The target is the DRBM domain of Arabidopsis thaliana ribonuclease 3-like protein 2.

Target sequence: HAKTKLNEICLKKKWPKPIYSVEEDRSSVQGKRFVCSAKIKITEEKTLYMKGDEQSKIKKAESSSAYHMIRALRK

Starting antibody Fv, numbered sequentially along each chain: VH: QVQLVESGGGVVQPGRSLRLSCAASGFTFSSYTMHWVRQTTGKGLEWVAIIGSDGSQKYYADSVKGRLTISRDNSKNTLYLQMNSLRVEDTALYYCARDLYGKGFIPDPFDIWGQGTMVTVSS VL: DIQMTQSPSTLSASVGDRVTITCRASQSVLSYLAWYQQKPGKAPNLLIYKASNLQSGVPSRFSGSGSGTEFTLTISSLQPDDFATYYCQQYLSQYTFGQGTRVEIK

Backbone model:
């Protein structure tokens, strides 16, 4: 639900919807790992980005990056 | 040999402009996210700007927004930093640096650095 | 804005000593922490990424550990070539470097 909450925050703040970029970690032969970065455009000249935890699934990596972004925004 | 070589530094007065260049060789430049980083004895190392491999995504440190512009010309294997409205606090040794991962836009540490080009802003 | 603080600022040690440098983050950076070595007149050189992964070509006497807010760089047996300044860098969100730790050989 972190992605939904981050979208709601951006809506309230009149910011564009968050953008997610996903990267596969190919250094391990034991299984695929994914890292995602969430990006929020605050102004024309300011974008925040936040990585999340490594995850075994893309959707979980996206949710993790959203979770950490929400925590950073509350500070 | 993988190499980055900066140029274009110099001594300028406050309010003036400079354009820094970084020539890349020995790797597929168009596949890598690139950075500018600056260094002073007072503030140490400070990240300045990032540009994605195709040039479409750019982000800046708060301290330089609106004054410095990162760009690249992949046909010339060259990274640029346009520096406008320069201030005394912009005085630093400027490095270009290659992102470790390369492809995609998920920022990583810097595995290749140039030697730096010195920018001095003084009256 | 994530602040990175290194300790100590300067360290004197003898060849063969075990050297430990600490880096603290003002908030969790997960494991997105890198270490660089910089010798006088040279650009920084990447030693370690993702807290503990040794960059290719870096001697095995270097190691990194930690997660969250506290990280260490260890040199198991200091060599003359290791005289340098060491910087940590968070790359969880934007980039922030520590102020550096200068290692002097006694």
């Amino acid at each position: 639900h972190a992605k939904t909450k981050l979208n709601e925050i951006c809506l309230k703040k009149k910011w564009p919807k968050p953008i997610y970029s996903v990267e596969e970690d190919r250094s391990s032969v034991q299984g695929k790992r994914f890292v995602c970065s969430a990006k929020i455009k605050i102004t024309e000249e300011k974008t925040l980005y936040m990585k999340g935890d490594e995850q075994s699934k893309i959707k979980k990596a996206e949710s993790s990056s959203a979770y950490h972004m929400i925590r950073a925004l509350r500070k | 040999q993988v190499q980055l070589v900066e140029s274009g530094g110099g001594v300028v007065q406050p309010g003036r402009s400079l354009r820094l260049s970084c020539a890349a060789s020995g790797f597929t430049f168009s596949s890598y996210t690139m950075h500018w980083v600056r260094q002073t004895t007072g503030k140490g190392l400070e990240w300045v700007a990032i540009i994605g491999s195709d040039g479409s995504q750019k982000y800046y440190a708060d301290s330089v927004k609106g004054r410095l512009t990162i760009s690249r010309d992949n046909s010339k294997n060259t990274l640029y930093l346009q520096m406008n409205s320069l201030r005394v606090e912009d005085t630093a040794l400027y490095y270009c640096a290659r992102d470790l991962y390369g492809k995609g836009f998920i920022p990583d540490p810097f595995d290749i650095w140039g030697q730096g080009t010195m920018v001095t802003v003084s009256s | 804005d994530i602040q990175m603080t290194q300790s100590p600022s300067t360290l004197s040690a003898s060849v063969g000593d075990r050297v430990t440098i600490t880096c603290r983050a003002s908030q969790s950076v997960l494991s997105y922490l890198a270490w660089y070595q910089q010798k006088p007149g040279k650009a920084p050189n990447l030693l370690i990424y993702k807290a503990s992964n040794l960059q290719s070509g870096v001697p095995s006497r270097f190691s990194g550990s930690g997660s969250g807010t506290e990280f260490t760089l260890t040199i198991s047996s200091l060599q003359p070539d290791d005289f340098a300044t060491y910087y940590c860098q968070q790359y969880l969100s934007q980039y922030t470097f520590g102020q550096g730790t200068r290692v002097e050989i006694k």

All structures and binding outcomes described here come from computation, and none has been measured.

## Design 1

Heavy proline 107 is mutated to phenylalanine and heavy aspartate 108 to asparagine, both in CDR-H3. The proline rests on target Tyr49 and makes a backbone hydrogen bond to target Lys51, with which the aspartate forms a salt bridge. Predicted binding is stronger, and this becomes the baseline. Phe107 keeps the proline's contacts, while Asn108 hydrogen bonds to target Glu23. Aromatic packing or the removal of negative charge near Glu23 could explain the gain.

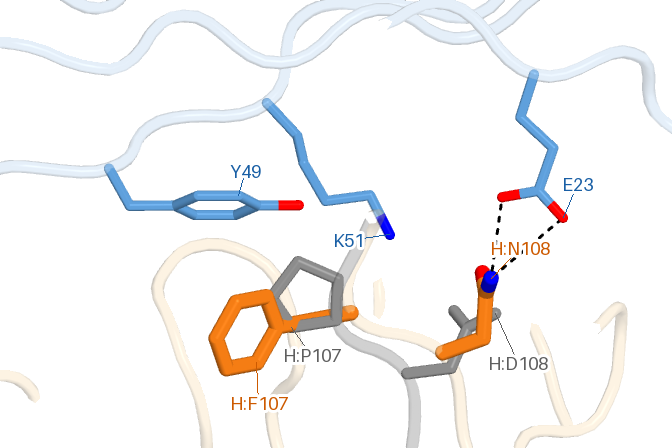
Heavy proline 107 to phenylalanine and aspartate 108 to asparagine, with old side chains gray, new ones orange and target Glu23, Tyr49 and Lys51 blue. In every panel, a dashed line is a polar contact in that particular model; only those that persist from model to model count as bonds in the text.

## Design 2

The heavy chain mutations are isoleucine 106 to serine, phenylalanine 107 to leucine and asparagine 108 to aspartate. Ile106 covers target Ser21, Val22, Glu23 and Lys51, while its two neighbors engage target Tyr49, Lys51 and Glu23. The combination is computed to be highly unfavorable and is dropped. No reliable pose emerges, perhaps because nonpolar surface shrinks as negative charge returns.

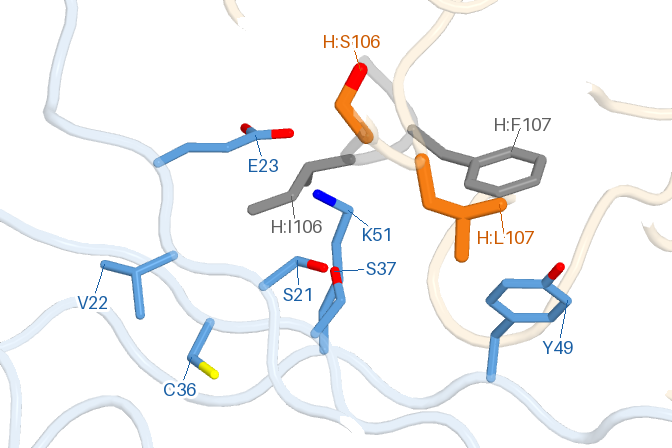
Heavy isoleucine 106 to serine and phenylalanine 107 to leucine, near target Glu23, Tyr49 and Lys51.

## Design 3

Heavy isoleucine 106 changes to serine and heavy phenylalanine 107 to valine, replacing side chains that lie on target residues 21–23, Tyr49 and Lys51. Predicted binding is weaker, so the baseline stands. Val107 still contacts Tyr49 and Lys51, but Ser106 only grazes Glu23, suggesting that lost packing is the cost.

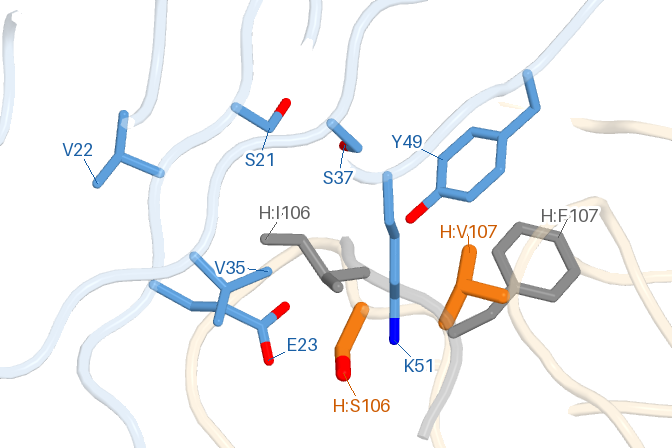
Heavy isoleucine 106 to serine and phenylalanine 107 to valine, with target Glu23, Tyr49 and Lys51.

## Design 4

Heavy isoleucine 106 and phenylalanine 107 both change to arginine, and heavy asparagine 108 to aspartate. The old residues span target residues 21–23, Tyr49 and Lys51. These mutations are predicted to diminish binding sharply and are discarded. Arg106 forms a salt bridge with target Asp25 and Arg107 preserves the phenylalanine's contacts, but Asp108 loses the bond to Glu23. Partly burying these charges may cost more than the bridge returns.

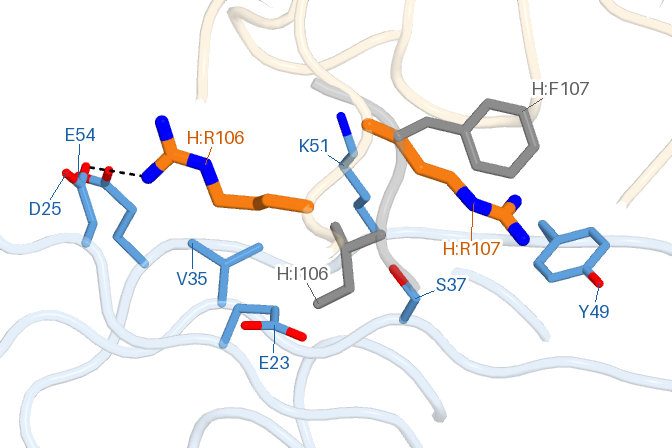
Heavy isoleucine 106 and phenylalanine 107 to arginine, beside target Glu23, Asp25, Tyr49 and Lys51.

## Design 5

Light tyrosine 32 is mutated to serine and light serine 93 to aspartate. Tyr32 lies against target Val35 and Lys51 and hydrogen bonds to the target backbone at Gly52, as Ser93 does at Tyr49. Predicted binding is much weaker, and neither mutation is kept. The complex cannot be modelled with confidence, but serine is probably too short to replace the ring, and aspartate may suit the backbone bond poorly.

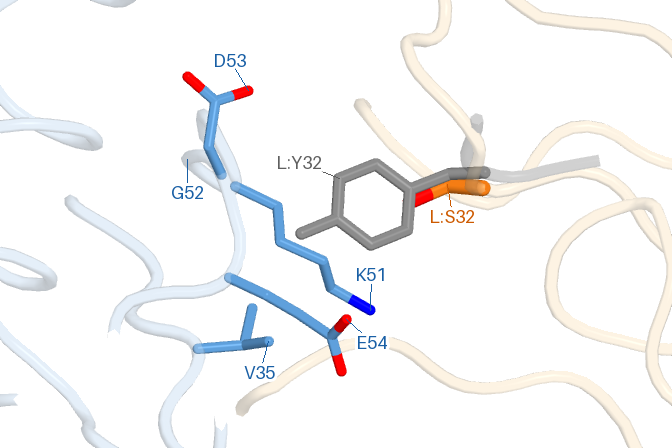
Light tyrosine 32 to serine, with target Val35, Lys51 and Gly52.

## Design 6

This design changes heavy tyrosine 101 to glutamate, light leucine 30 to isoleucine and light tyrosine 32 to proline. Tyr101 brushes target Glu23, Asp25 and Ser27, Leu30 meets target His68, and Tyr32 engages target Val35, Lys51 and Gly52. The set is computed to be strongly unfavorable and is rejected. With no dependable pose, possible causes include glutamate facing acidic residues and proline removing the ring or distorting CDR-L1.

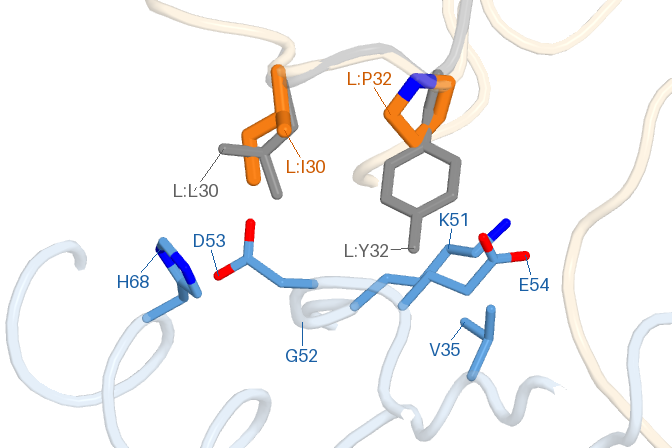
Light leucine 30 to isoleucine and tyrosine 32 to proline, overlaid on the baseline pose near target Val35, Lys51 and His68.

## Design 7

The mutations are heavy leucine 100 to tyrosine, heavy isoleucine 106 to serine and light serine 31 to lysine. Only Ile106 has steady contacts, with target residues 21–23 and Lys51. Together they are predicted to boost binding, and all enter the baseline. Ser106 touches only Glu23, and Tyr100 and Lys31 find no lasting partner, although heavy Tyr101 gains a hydrogen bond to the backbone of target Glu24. The contacts do not clearly explain the improvement.

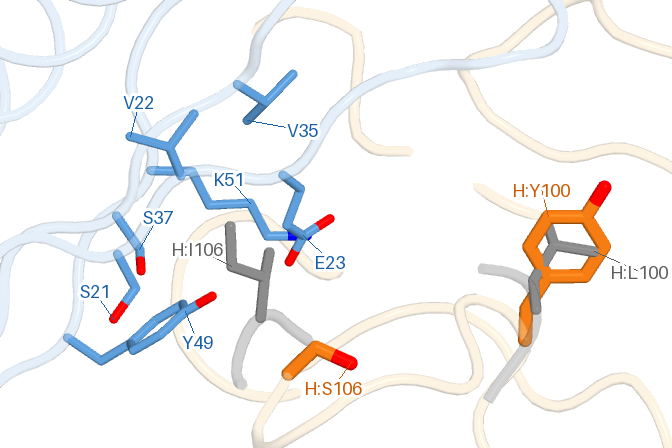
Heavy isoleucine 106 to serine and leucine 100 to tyrosine, with target Ser21, Glu23 and Lys51.

## Design 8

Heavy tyrosine 59, which rests on target Thr47, changes to leucine, and light serine 93, bonded to the backbone of target Tyr49, to asparagine. Predicted binding is weaker, leaving the baseline in place. Leu59 contacts Tyr49 instead, Asn93 scarcely reaches it, and light Leu92 loses its backbone pairing with target Lys51. Disrupted hydrogen bonding along this strand is a plausible cause.

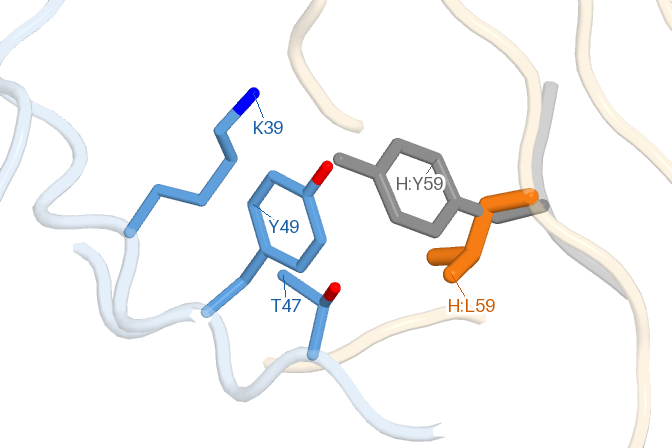
Heavy tyrosine 59 to leucine, near target Lys39, Thr47 and Tyr49.

## Design 9

Heavy serine 106 returns to isoleucine, and light tyrosine 95 changes to threonine. The serine touches target Glu23, whereas the tyrosine has no stable target contact. The pair is computed to be favorable and is carried forward. Ile106 spreads across target Ser21, Val22, Glu23, Ser37 and Lys51, while Thr95 stays unengaged. Broader packing is the likelier explanation, though neither mutation is tested alone.

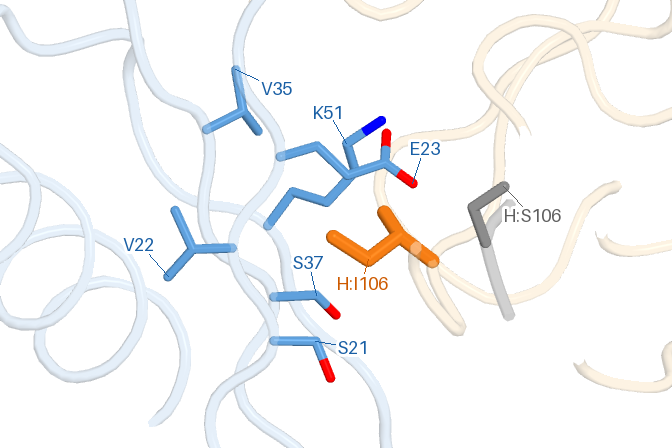
Heavy serine 106 to isoleucine, among target Ser21, Val22, Glu23, Ser37 and Lys51.

## Design 10

Light leucine 30, which sits against target Gly52 and His68, is mutated to asparagine. This is predicted to diminish binding, so leucine stays. Asn30 hydrogen bonds to target Asp53 but gives up the packing, and light Lys31 loses a salt bridge to target Glu54 that it makes in the current baseline. The new polar contact apparently cannot compensate.

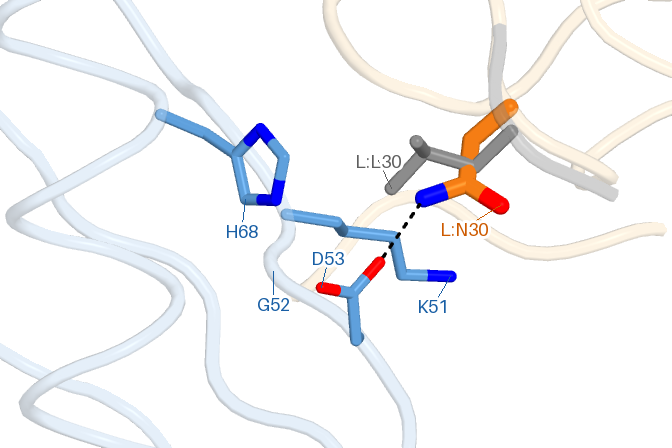
Light leucine 30 to asparagine, with target Gly52, Asp53 and His68.

## Design 11

Heavy tyrosine 59 changes to histidine and heavy isoleucine 106 to threonine. Tyr59 now contacts target Thr47 and Tyr49 and bonds to the Thr47 backbone, while Ile106 covers target residues 21–23, Ser37 and Lys51. The result is computed to be unfavorable and is not adopted. His59 and Thr106 hydrogen bond to target Tyr49 and Ser21, respectively, but release Thr47 and Val22. Again, new hydrogen bonds seem not to repay lost packing.

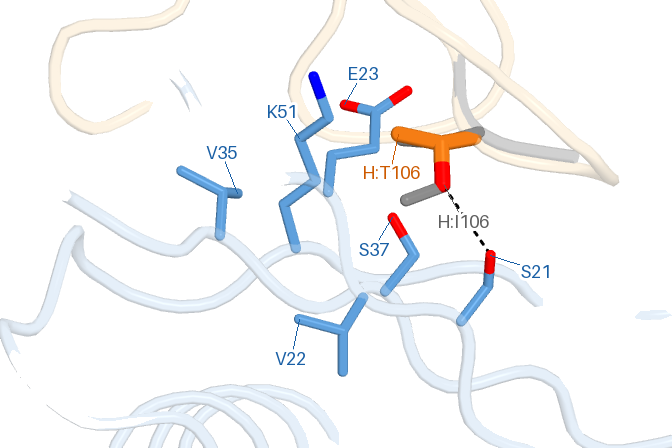
Heavy isoleucine 106 to threonine, beside target Ser21, Val22, Glu23 and Ser37.

## Design 12

Heavy phenylalanine 105 is mutated to tyrosine and light tyrosine 49 to phenylalanine. The former leans on target Tyr49, and the latter, a framework residue, skims target Ser27. Predicted binding is far weaker, and the baseline holds. Light Phe49 settles against Ser27, but heavy Tyr105 makes only glancing contacts, including with target Tyr49. Its added hydroxyl may unseat the ring, although the framework mutation could also contribute.

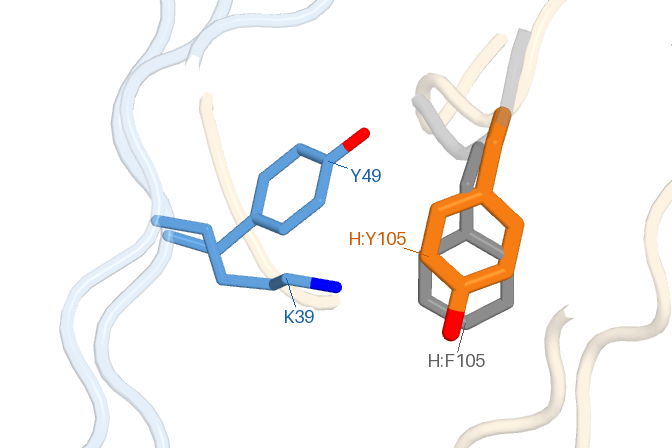
Heavy phenylalanine 105 to tyrosine, near target Lys39 and Tyr49.

## Design 13

Heavy phenylalanine 105, against target Tyr49, changes to isoleucine, and light tyrosine 49, just reaching target Ser27, to glutamine. The pair is predicted to diminish binding greatly and is set aside. Ile105 hardly meets target Ser21 and Tyr49, Gln49 has no steady partner, and heavy Tyr59 shifts from target Thr47 to Lys39. Either lost ring might help position the binder.

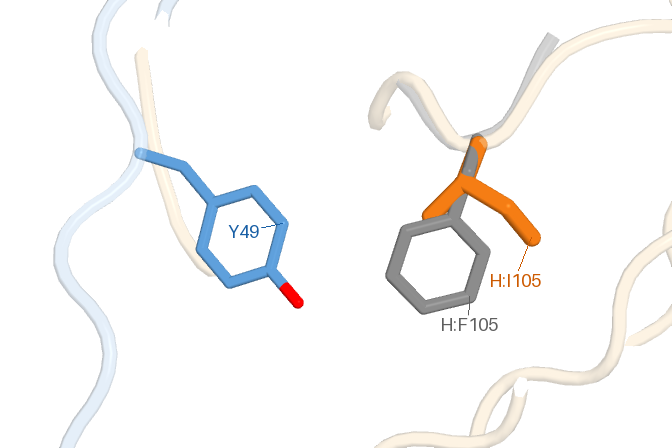
Heavy phenylalanine 105 to isoleucine, with target Tyr49.

## Design 14

Light leucine 92 in CDR-L3 is mutated to alanine. The leucine contacts target Met50 and Lys51 and pairs with Lys51 backbone to backbone. Predicted binding is stronger, making this the baseline. Ala92 retains only the backbone bond, while light Ser93 bonds to the target Tyr49 backbone and light Asp1 gains a salt bridge with target Lys46. A smaller side chain may let the loop settle along the strand, outweighing losses such as the light Lys31 bridge to target Glu54.

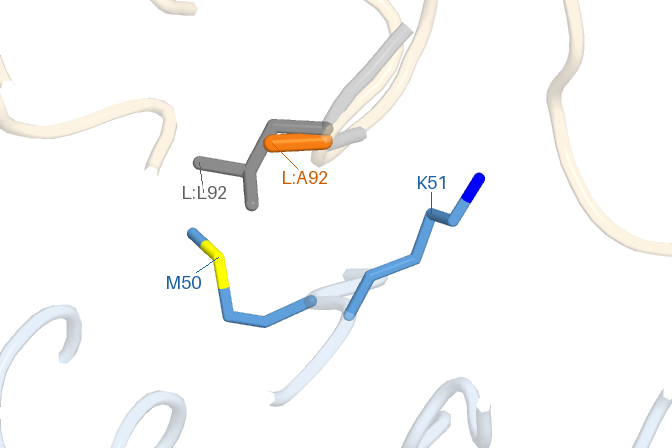
Light leucine 92 to alanine, beside target Met50 and Lys51.

## Design 15

The mutations are heavy tyrosine 59 to leucine, heavy isoleucine 106 to lysine and light alanine 92 to leucine. On the target, the old residues respectively engage Thr47 and Tyr49, the patch around Val22, and the Lys51 backbone. This design is computed to be very unfavorable and goes no further. Leu59 keeps only its Thr47 packing, Lys106 touches only target Glu23, and Leu92 regains target Met50. Lost heavy chain contacts probably compound the reversal of the alanine mutation.

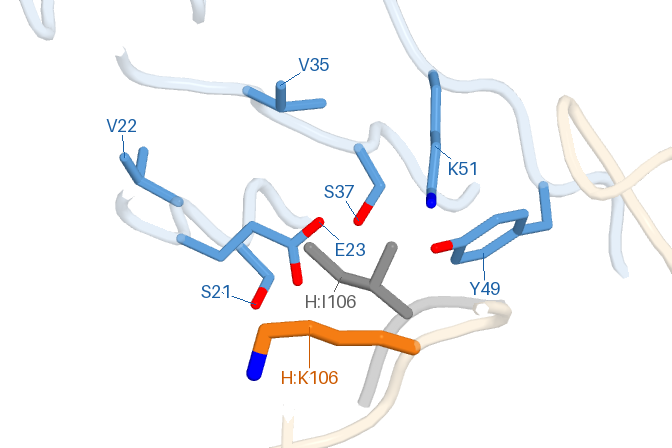
Heavy isoleucine 106 to lysine, among target Val22, Glu23, Ser37 and Lys51.

## Design 16

Heavy tyrosine 59 changes to phenylalanine, removing the hydroxyl from a residue that hydrogen bonds to the target Thr47 backbone. Predicted binding is essentially unchanged, and the baseline keeps tyrosine. Phe59 loses that bond but still lies against target Thr47 and Tyr49, suggesting that the ring matters more than the hydroxyl.

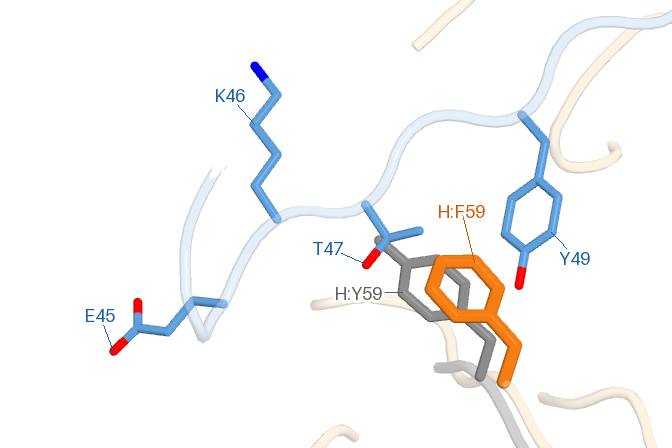
Heavy tyrosine 59 to phenylalanine, with target Thr47 and Tyr49.

## Design 17

Heavy tyrosine 59 to phenylalanine is combined with heavy phenylalanine 105 to leucine. Both old rings touch target Tyr49, and Tyr59 also holds target Thr47. Predicted binding is weaker, so both are dropped. Phe59 retains only Thr47, and Leu105 has no persistent contact. Because Phe59 alone is about neutral, losing the ring at 105 is the likely cause.

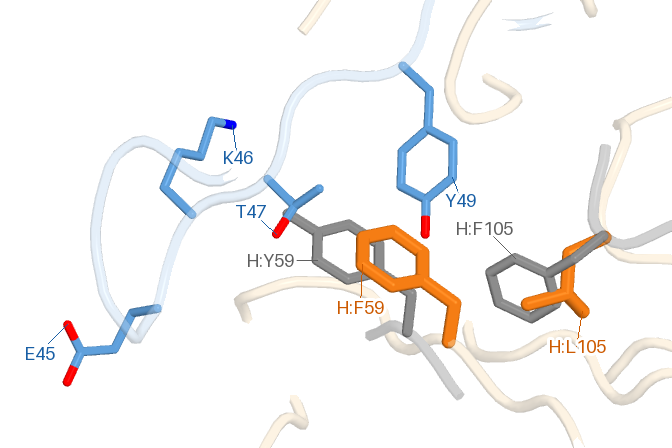
Heavy tyrosine 59 to phenylalanine and phenylalanine 105 to leucine, near target Thr47 and Tyr49.

## Design 18

Heavy tyrosine 59 is mutated to lysine and light serine 93 to tyrosine. The old residues hydrogen bond to the target backbone at Thr47 and Tyr49, respectively. The change is predicted to diminish binding severely and is not retained. Lys59 lies on Tyr49 and Tyr93 reaches target Met50 and Ala72, but both bonds vanish, as does a salt bridge from heavy Asp62 to target Lys46. The new packing seems a poor substitute.

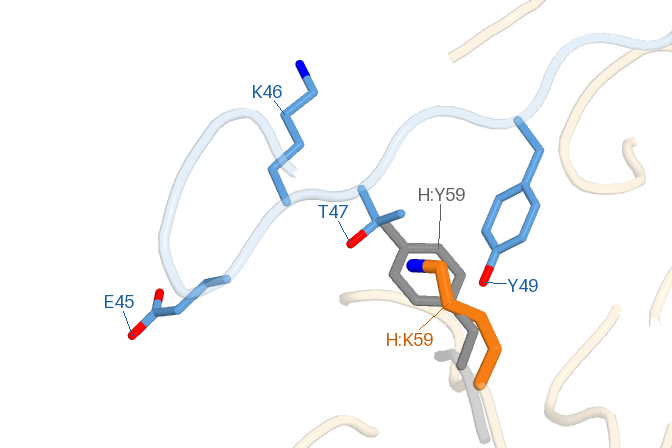
Heavy tyrosine 59 to lysine, beside target Lys46, Thr47 and Tyr49.

## Final design

Design 14 is the best overall, with a confidently modelled interface and far stronger predicted binding than the start. It carries heavy Tyr100, Phe107 and Asn108, and light Lys31, Ala92 and Thr95.

Final sequence: VH: QVQLVESGGGVVQPGRSLRLSCAASGFTFSSYTMHWVRQTTGKGLEWVAIIGSDGSQKYYADSVKGRLTISRDNSKNTLYLQMNSLRVEDTALYYCARDYYGKGFIFNPFDIWGQGTMVTVSS VL: DIQMTQSPSTLSASVGDRVTITCRASQSVLKYLAWYQQKPGKAPNLLIYKASNLQSGVPSRFSGSGSGTEFTLTISSLQPDDFATYYCQQYASQTTFGQGTRVEIK

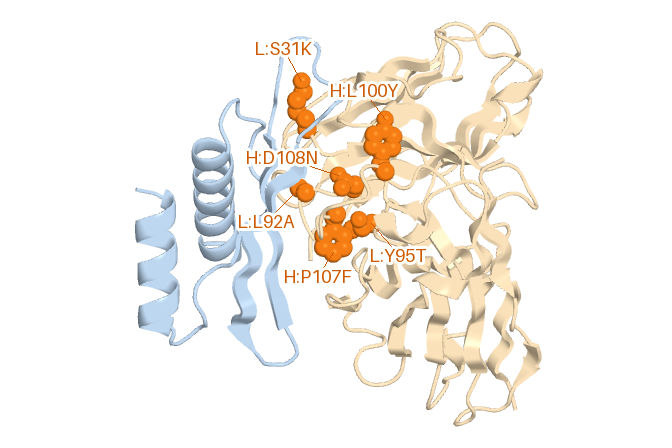
The final complex, with the target pale blue, the binder pale orange and side chains that differ from the start as orange spheres.

The predictions favor a binder that covers the target's strands with nonpolar side chains and hydrogen bonds to its backbone from Thr47 to Gly52. Around target Tyr49 they favor aromatic rings: tyrosine or phenylalanine at heavy 59, and phenylalanine at heavy 105 and 107. At heavy 106, isoleucine gives the broadest packing, although serine is tolerated in one combination. Neutral asparagine at heavy 108 bonds to both target Glu23 and Lys51.

On the light chain, the favored residues are leucine at 30 against target His68, tyrosine at 32 over target Val35 and Lys51, and small alanine and serine at 92 and 93 along the target backbone.

The predictions argue against positive charge at heavy 59, 106 or 107, replacing heavy Phe105 or light Tyr32, enlarging light 92 or 93, and trading packing for an isolated polar contact. Only light 30, light 92 and the heavy 59 hydroxyl are tested singly, so the other preferences are inferred from combined mutations.